Target, a helix-turn-helix transcriptional regulator from unclassified Symploca (residues unprefixed): MNKGAIIQDLREEKGLSRDEVVRRNPYWSYQAWGRLERGERQLAVDEIEEVAIALSISNKELLEKLGLLD

Starting antibody Fv (heavy chain H: and light chain L:, each numbered sequentially): VH: QVQLVQSGAEVRKPGASVTVSCKTSGYNILTADSVWVRQAPGQGLEWMGVIEKNRGGKYFAQKFKGRVTLTRDTSTSTVFMELSSLRSDDTAIYYCARDPPNAPRGQDDDDLDFWGQGTLVTVSS VL: DIVMTQSPLSLPVTPGEAASISCRSSQSLQADYGYTFLDWYLQKPGQSPQLLIYLASNRFTGVPHRFSGSGSGTEFTLKISRVEAEDVGVYYCMQDLDSYTFGQGTKVEIK

All structures and binding outcomes here are computed predictions, not laboratory measurements.

## Step 1: Both CDR3 loops

What does H:p.Arg105Lys + L:p.Leu97Phe do?

Result: The variant is expected to be a weaker binder than the start, which remains the current lead. Originally, H:Arg105 grazes the target's Arg23 and L:Leu97 rests against Tyr30. The variant cannot be placed reliably, so contacts cannot show which edit is responsible.

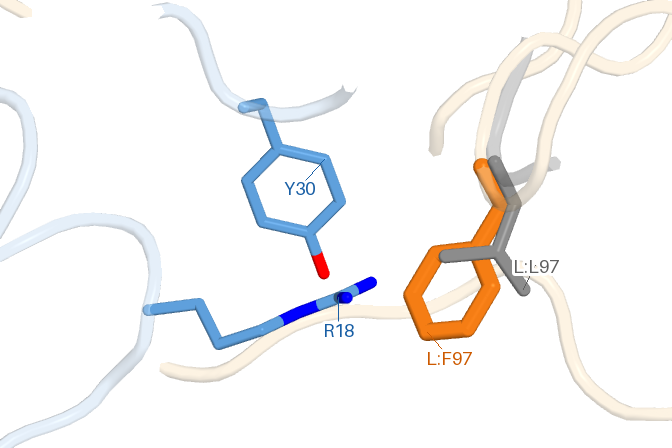
L:p.Leu97Phe near Arg18 and Tyr30, with the old side chain gray, the new one orange and target residues blue. Here and below, any dashes link polar atoms that lie close in one sampled model; the text counts only contacts that most of the models share.

## Step 2: Alanine in CDR-L1

How does L:p.Ala31Gly fare?

Result: It is inferior by the score and is dropped. L:Ala31 lies against Tyr30, whereas the glycine variant has no dependable pose. Removing the methyl group may cost that packing or loosen the loop.

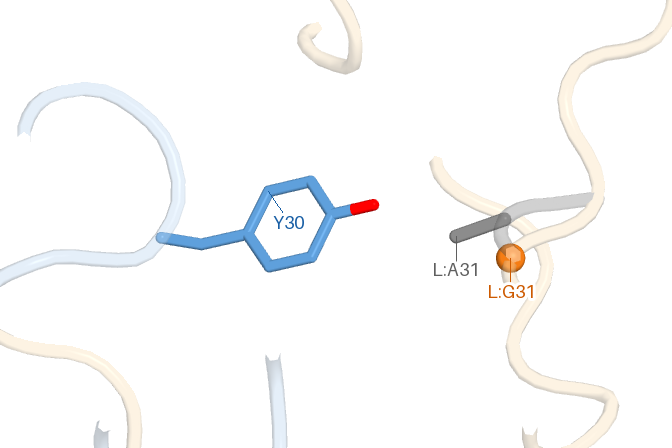
L:p.Ala31Gly near Tyr30, with the variant overlaid on the earlier pose.

## Step 3: CDR-H2 and CDR-L3

What follows from H:p.Gly57Tyr + L:p.Asp98Gln?

Result: This design is expected to be a stronger binder and becomes the current lead. H:Tyr57 meets Arg41, where glycine had no lasting contact. L:Gln98 trades a salt bridge with Arg38 for packing and removes a negative charge near Glu40. Either the added surface or the reduced repulsion could explain the gain.

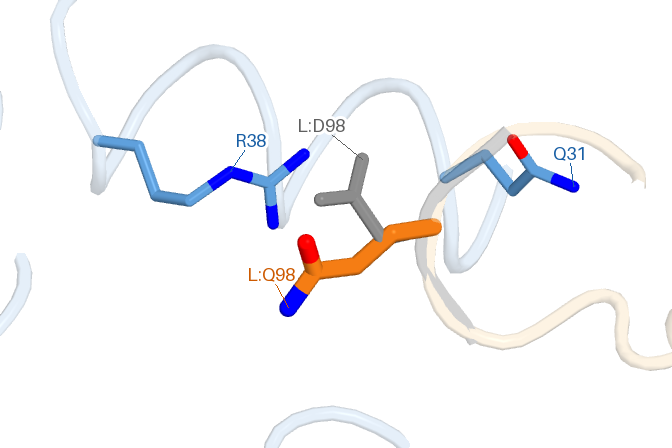
L:p.Asp98Gln with Gln31 and Arg38.

## Step 4: Tyrosine and glutamine

How does H:p.Tyr59Asp + L:p.Gln98Thr compare?

Result: The pair is far inferior by the score and is discarded. In the current lead, H:Tyr59 leans on Arg35 and L:Gln98 on Arg38. Shorter side chains may fail to reach these arginines, though the variant's pose is too uncertain to tell.

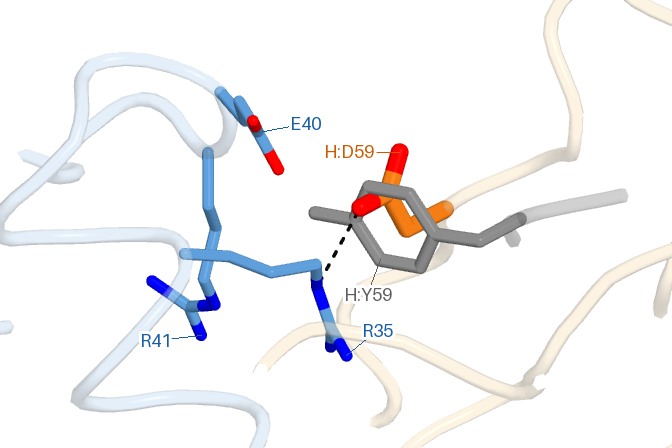
H:p.Tyr59Asp with Arg35, Glu40 and Arg41.

## Step 5: Acid length in CDR-H3

What comes of H:p.Asp110Glu?

Result: The score is about level, so the current lead stays. H:Asp110 sits against Tyr30, while the longer glutamate finds no consistent partner. Elsewhere, H:Tyr57 gains contact with Gln42, possibly offsetting that loss.

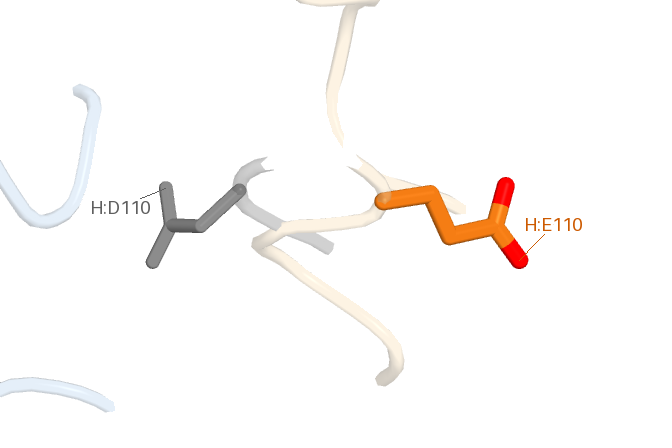
H:p.Asp110Glu, with the old binder overlaid on the new pose and no target residue near enough to draw.

## Step 6: Heavy-chain charges

What happens with H:p.Lys53Gly + H:p.Asp110Arg?

Result: The variant is expected to be a much weaker binder and is set aside. H:Lys53 in CDR-H2 hydrogen-bonds to the backbone of Pro26 and Trp28 and lies along Tyr27, Trp28 and Ser29, while H:Asp110 touches Tyr30. No reliable pose emerges afterwards. Losing the lysine's anchorage is a plausible cause, but the new arginine may contribute.

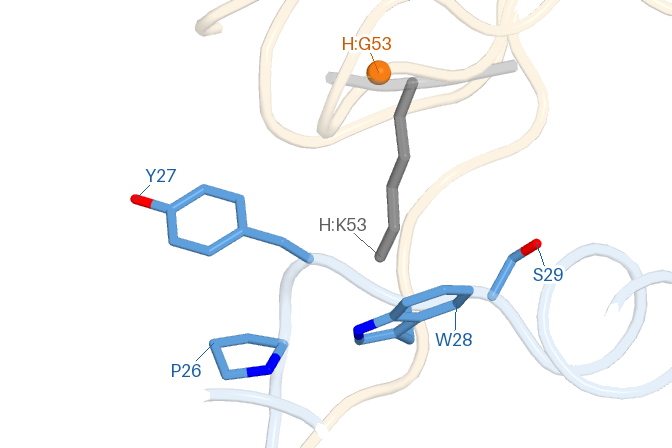
H:p.Lys53Gly with Pro26, Tyr27, Trp28 and Ser29.

## Step 7: Aspartate in CDR-H1

What does H:p.Asp33Gln change?

Result: Predicted binding is essentially unchanged, and the edit is not kept. The aspartate brushes Ser29, and glutamine extends this faint contact to Gln31 and Arg35. H:Asp110 also gains packing against Gln31. These additions seem too marginal to matter.

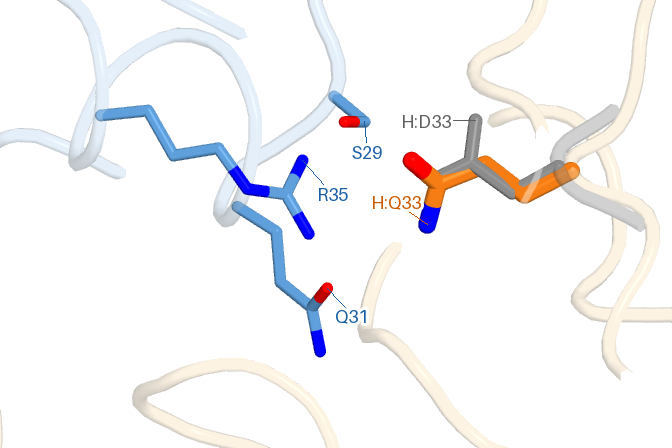
H:p.Asp33Gln with Ser29, Gln31 and Arg35.

## Step 8: Serine in CDR-L3

How does L:p.Ser99Asp fare?

Result: Superior by the score, it becomes the current lead. The residue keeps its backbone hydrogen bond to Gln31 and adds a salt bridge with Arg35. The carboxylate probably helps by matching a positive target charge while preserving the existing bond.

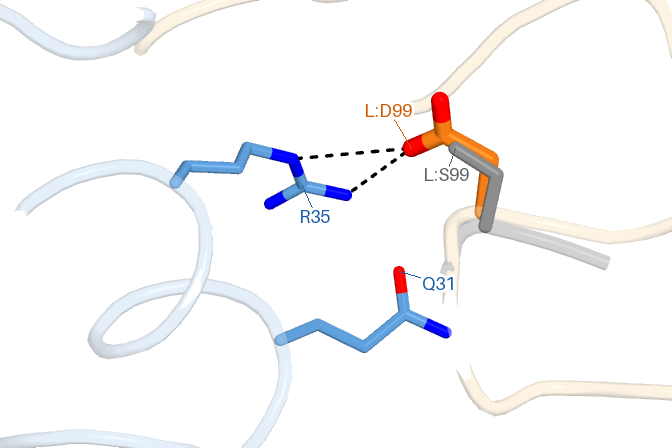
L:p.Ser99Asp with Gln31 and Arg35.

## Step 9: Arginine in CDR-H2

What follows from H:p.Arg55Gln?

Result: The two designs are expected to bind about equally, and arginine stays. H:Arg55 forms a salt bridge with Asp46 and contacts Ala44 and Glu47. Glutamine hydrogen-bonds to Asp46 and still touches Glu47, suggesting that a neutral donor can stand in for the charge.

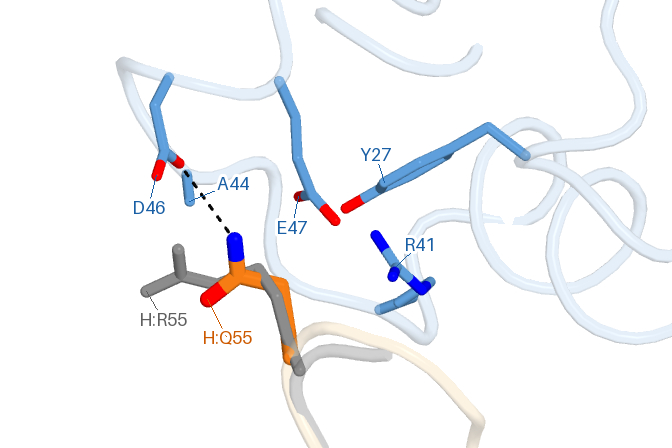
H:p.Arg55Gln with Ala44, Asp46 and Glu47.

## Step 10: Tyrosine in CDR-L3

What is the effect of L:p.Tyr100Gly?

Result: A much weaker binder is expected, so tyrosine is retained. L:Tyr100 only skims Gln31, and glycine makes no stable contact. L:Asp99 loses its backbone hydrogen bond to Gln31, although L:Asp96 gains a hydrogen bond there. The ring may matter chiefly by holding the loop in shape.

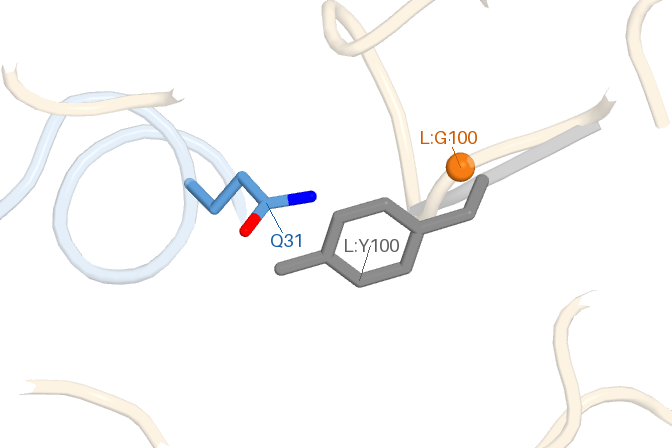
L:p.Tyr100Gly beside Gln31.

## Step 11: Leucine in CDR-L3

How does L:p.Leu97Pro compare?

Result: By the score it is far inferior, and it is rejected. Leucine rests against Tyr30, while the proline variant cannot be positioned with confidence. Proline restricts the backbone and lacks an amide hydrogen, so it may distort the loop. Phenylalanine's setback in step 1 also fits a preference for leucine, though that edit was paired.

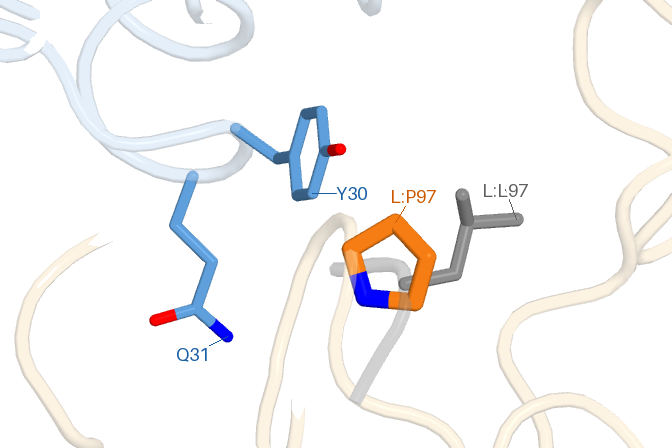
L:p.Leu97Pro with Tyr30 and Gln31.

## Step 12: The CDR-H2 tyrosines

What comes of H:p.Tyr57Arg + H:p.Tyr59Gly?

Result: The design is expected to be a weaker binder, and both tyrosines stay. H:Tyr57 covers Arg41 and Gln42, and H:Tyr59 covers Arg35 and Arg41. H:Arg57 forms salt bridges with Asp46 and Glu47 but presses a like charge against Arg41, while H:Gly59 hardly reaches Arg35.

Elsewhere, H:Arg55 shifts from Glu47 to Tyr27 and Glu50, H:Glu52 nears the like-charged Glu47, and CDR-L1 loses contacts with Arg11 and Asp19. Lost packing and added repulsion apparently outweigh the new salt bridges.

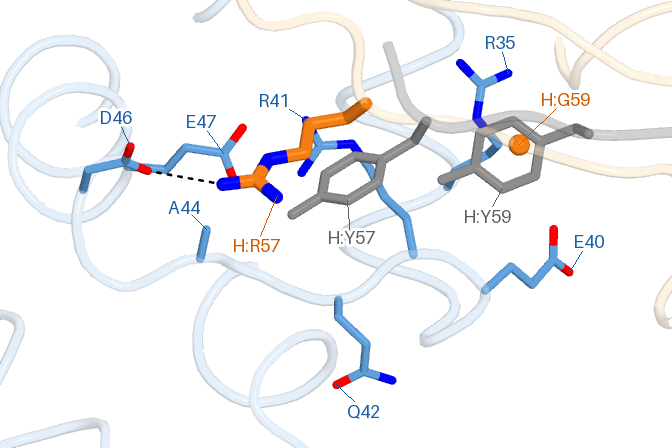
H:p.Tyr57Arg + H:p.Tyr59Gly with Arg35, Arg41, Gln42, Asp46 and Glu47.

## Step 13: Aromatics in CDR-L1

What happens with L:p.Tyr33Asp + L:p.Phe37Tyr?

Result: The pair is superior by the score and is carried forward. L:Tyr33 touched Ser17, whereas L:Asp33 sits against Asp19 despite their shared charge. L:Phe37 rested on Tyr30, whereas L:Tyr37 merely grazes it and Arg18. L:Asp32 also comes near another acid, Glu12. These contacts do not explain the improvement.

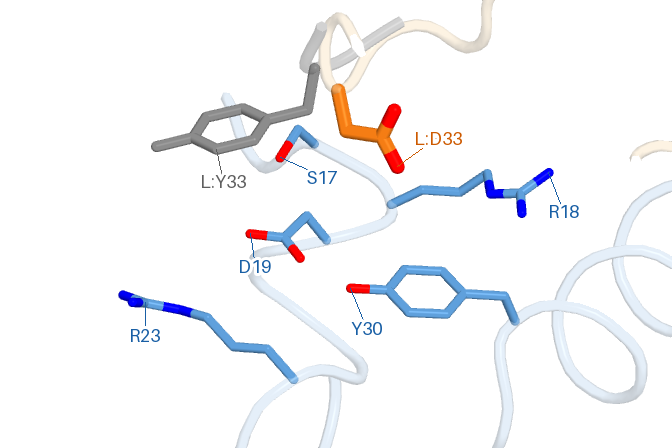
L:p.Tyr33Asp with Ser17, Arg18, Asp19, Arg23 and Tyr30.

## Step 14: A ring in CDR-H2

What does H:p.Arg55Phe do?

Result: It is expected to give a weaker binder, so the current lead stands. Phenylalanine keeps the packing against Ala44 and Glu47 but forfeits the salt bridges with Asp46 and Glu47. H:Lys53 also loses a hydrogen bond to the Tyr27 backbone, while H:Asn102 gains contact with Pro26. Since glutamine was tolerated, this acidic patch probably needs a polar partner.

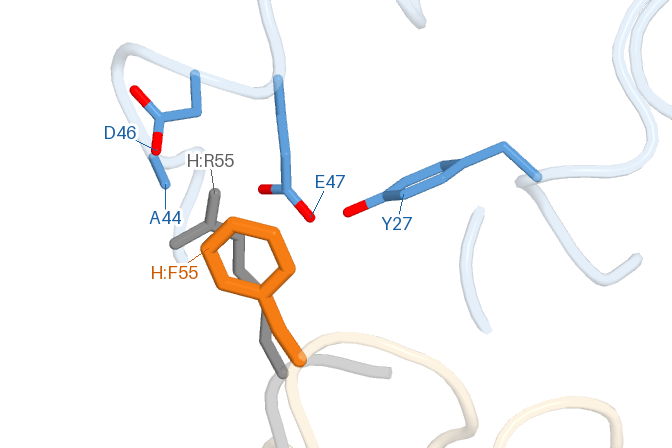
H:p.Arg55Phe with Tyr27, Ala44, Asp46 and Glu47.

## Step 15: Aspartate in CDR-L3

How does L:p.Asp96Ser fare?

Result: The variant is expected to be a stronger binder and takes over as the current lead. Aspartate scarcely contacts Gln31, whereas serine hydrogen-bonds to it through its own backbone. A small, neutral side chain may let the loop settle better. The gain comes even though H:Lys53 loses its bond to the Tyr27 backbone.

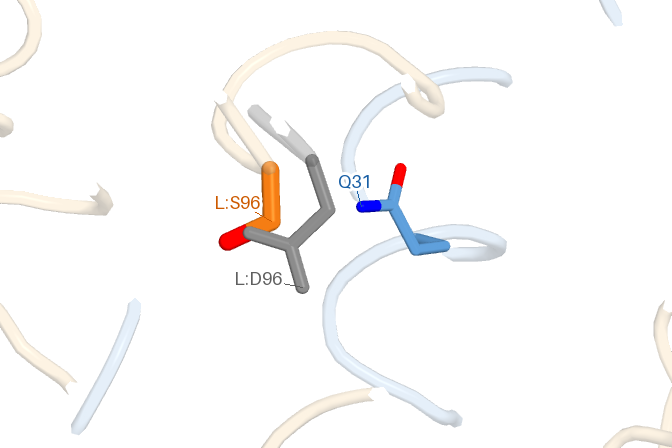
L:p.Asp96Ser beside Gln31.

## Step 16: Aspartate in CDR-H3

What is the effect of H:p.Asp109Pro?

Result: It is superior by the score and joins the current lead. Aspartate had no persistent contact, but proline rests against Tyr30. The backbones of H:Ala103 and H:Pro104 gain hydrogen bonds to Arg23, and H:Asn102 exchanges a bond to the Asn25 backbone for packing against Pro26. Proline plausibly supplies both a nonpolar surface and a suitable loop shape.

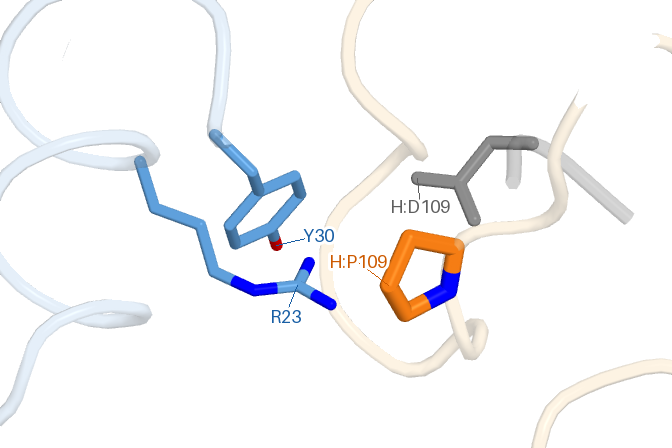
H:p.Asp109Pro with Arg23 and Tyr30.

## Step 17: Neighbors in CDR-H2

How does H:p.Arg55Tyr + H:p.Tyr57Phe compare?

Result: The variant is expected to be a far weaker binder, and neither edit is kept. H:Tyr55 touches Ala44, giving up arginine's salt bridge with Asp46 and contact with Glu47. H:Phe57 still meets Arg41 and adds Gln42. H:Tyr59 trades its hydrogen bond and packing at Glu40 for contact with Arg41, and H:Asn102 leaves Pro26. Losing the Asp46 partner echoes step 14, but neither edit is tested alone.

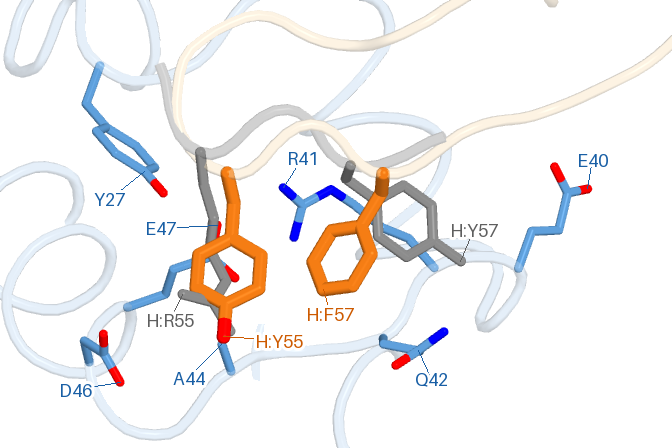
H:p.Arg55Tyr + H:p.Tyr57Phe with Glu40, Arg41, Gln42, Ala44, Asp46 and Glu47.

## The design and its target

Which design is best overall?

The design from step 16 is best, and it is expected to be a far stronger binder than the start. It carries H:p.Gly57Tyr + H:p.Asp109Pro + L:p.Tyr33Asp + L:p.Phe37Tyr + L:p.Asp96Ser + L:p.Asp98Gln + L:p.Ser99Asp, and its interface is predicted with confidence.

Its sequence: VH: QVQLVQSGAEVRKPGASVTVSCKTSGYNILTADSVWVRQAPGQGLEWMGVIEKNRGYKYFAQKFKGRVTLTRDTSTSTVFMELSSLRSDDTAIYYCARDPPNAPRGQDPDDLDFWGQGTLVTVSS VL: DIVMTQSPLSLPVTPGEAASISCRSSQSLQADDGYTYLDWYLQKPGQSPQLLIYLASNRFTGVPHRFSGSGSGTEFTLKISRVEAEDVGVYYCMQSLQDYTFGQGTKVEIK

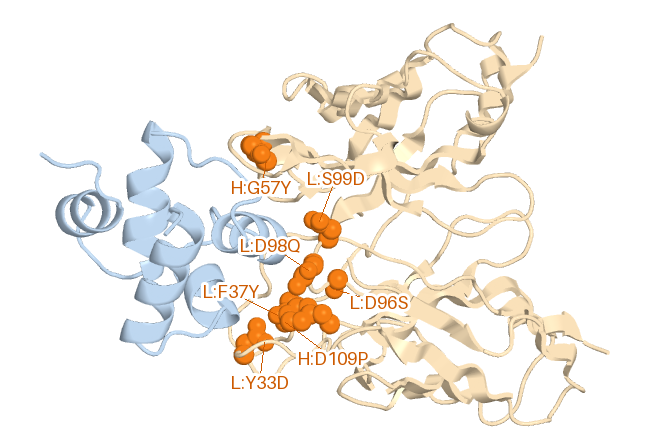
The whole final complex, with the target pale blue, the binder pale orange and side chains that differ from the start as orange spheres.

What does this target want from a binder?

In CDR-H2, the predictions favor a lysine at H:53 to bond with the target backbone around Pro26 and Trp28, and a flexible hydrogen-bond donor at H:55, arginine or glutamine, facing Asp46. Tyrosines at H:57 and H:59 suit Arg41 and Arg35, which also form salt bridges with the unedited H:Glu52. In CDR-H3, proline at H:109 is favored against Tyr30, with the loop's backbone bonding to Arg23.

In the light chain, the predictions favor serine at L:96 and aspartate at L:99, whose backbones bond to Gln31 while the acid pairs with Arg35 and Arg38. They also favor keeping L:Ala31, L:Leu97 and L:Tyr100. The support for L:Asp33, L:Tyr37 and L:Gln98, as for H:Lys53 and the CDR-H2 tyrosines, comes only from paired edits.

The predictions disfavor aromatic rings at H:55, proline at L:97, and glycine in place of interface side chains, even those that touch the target only lightly.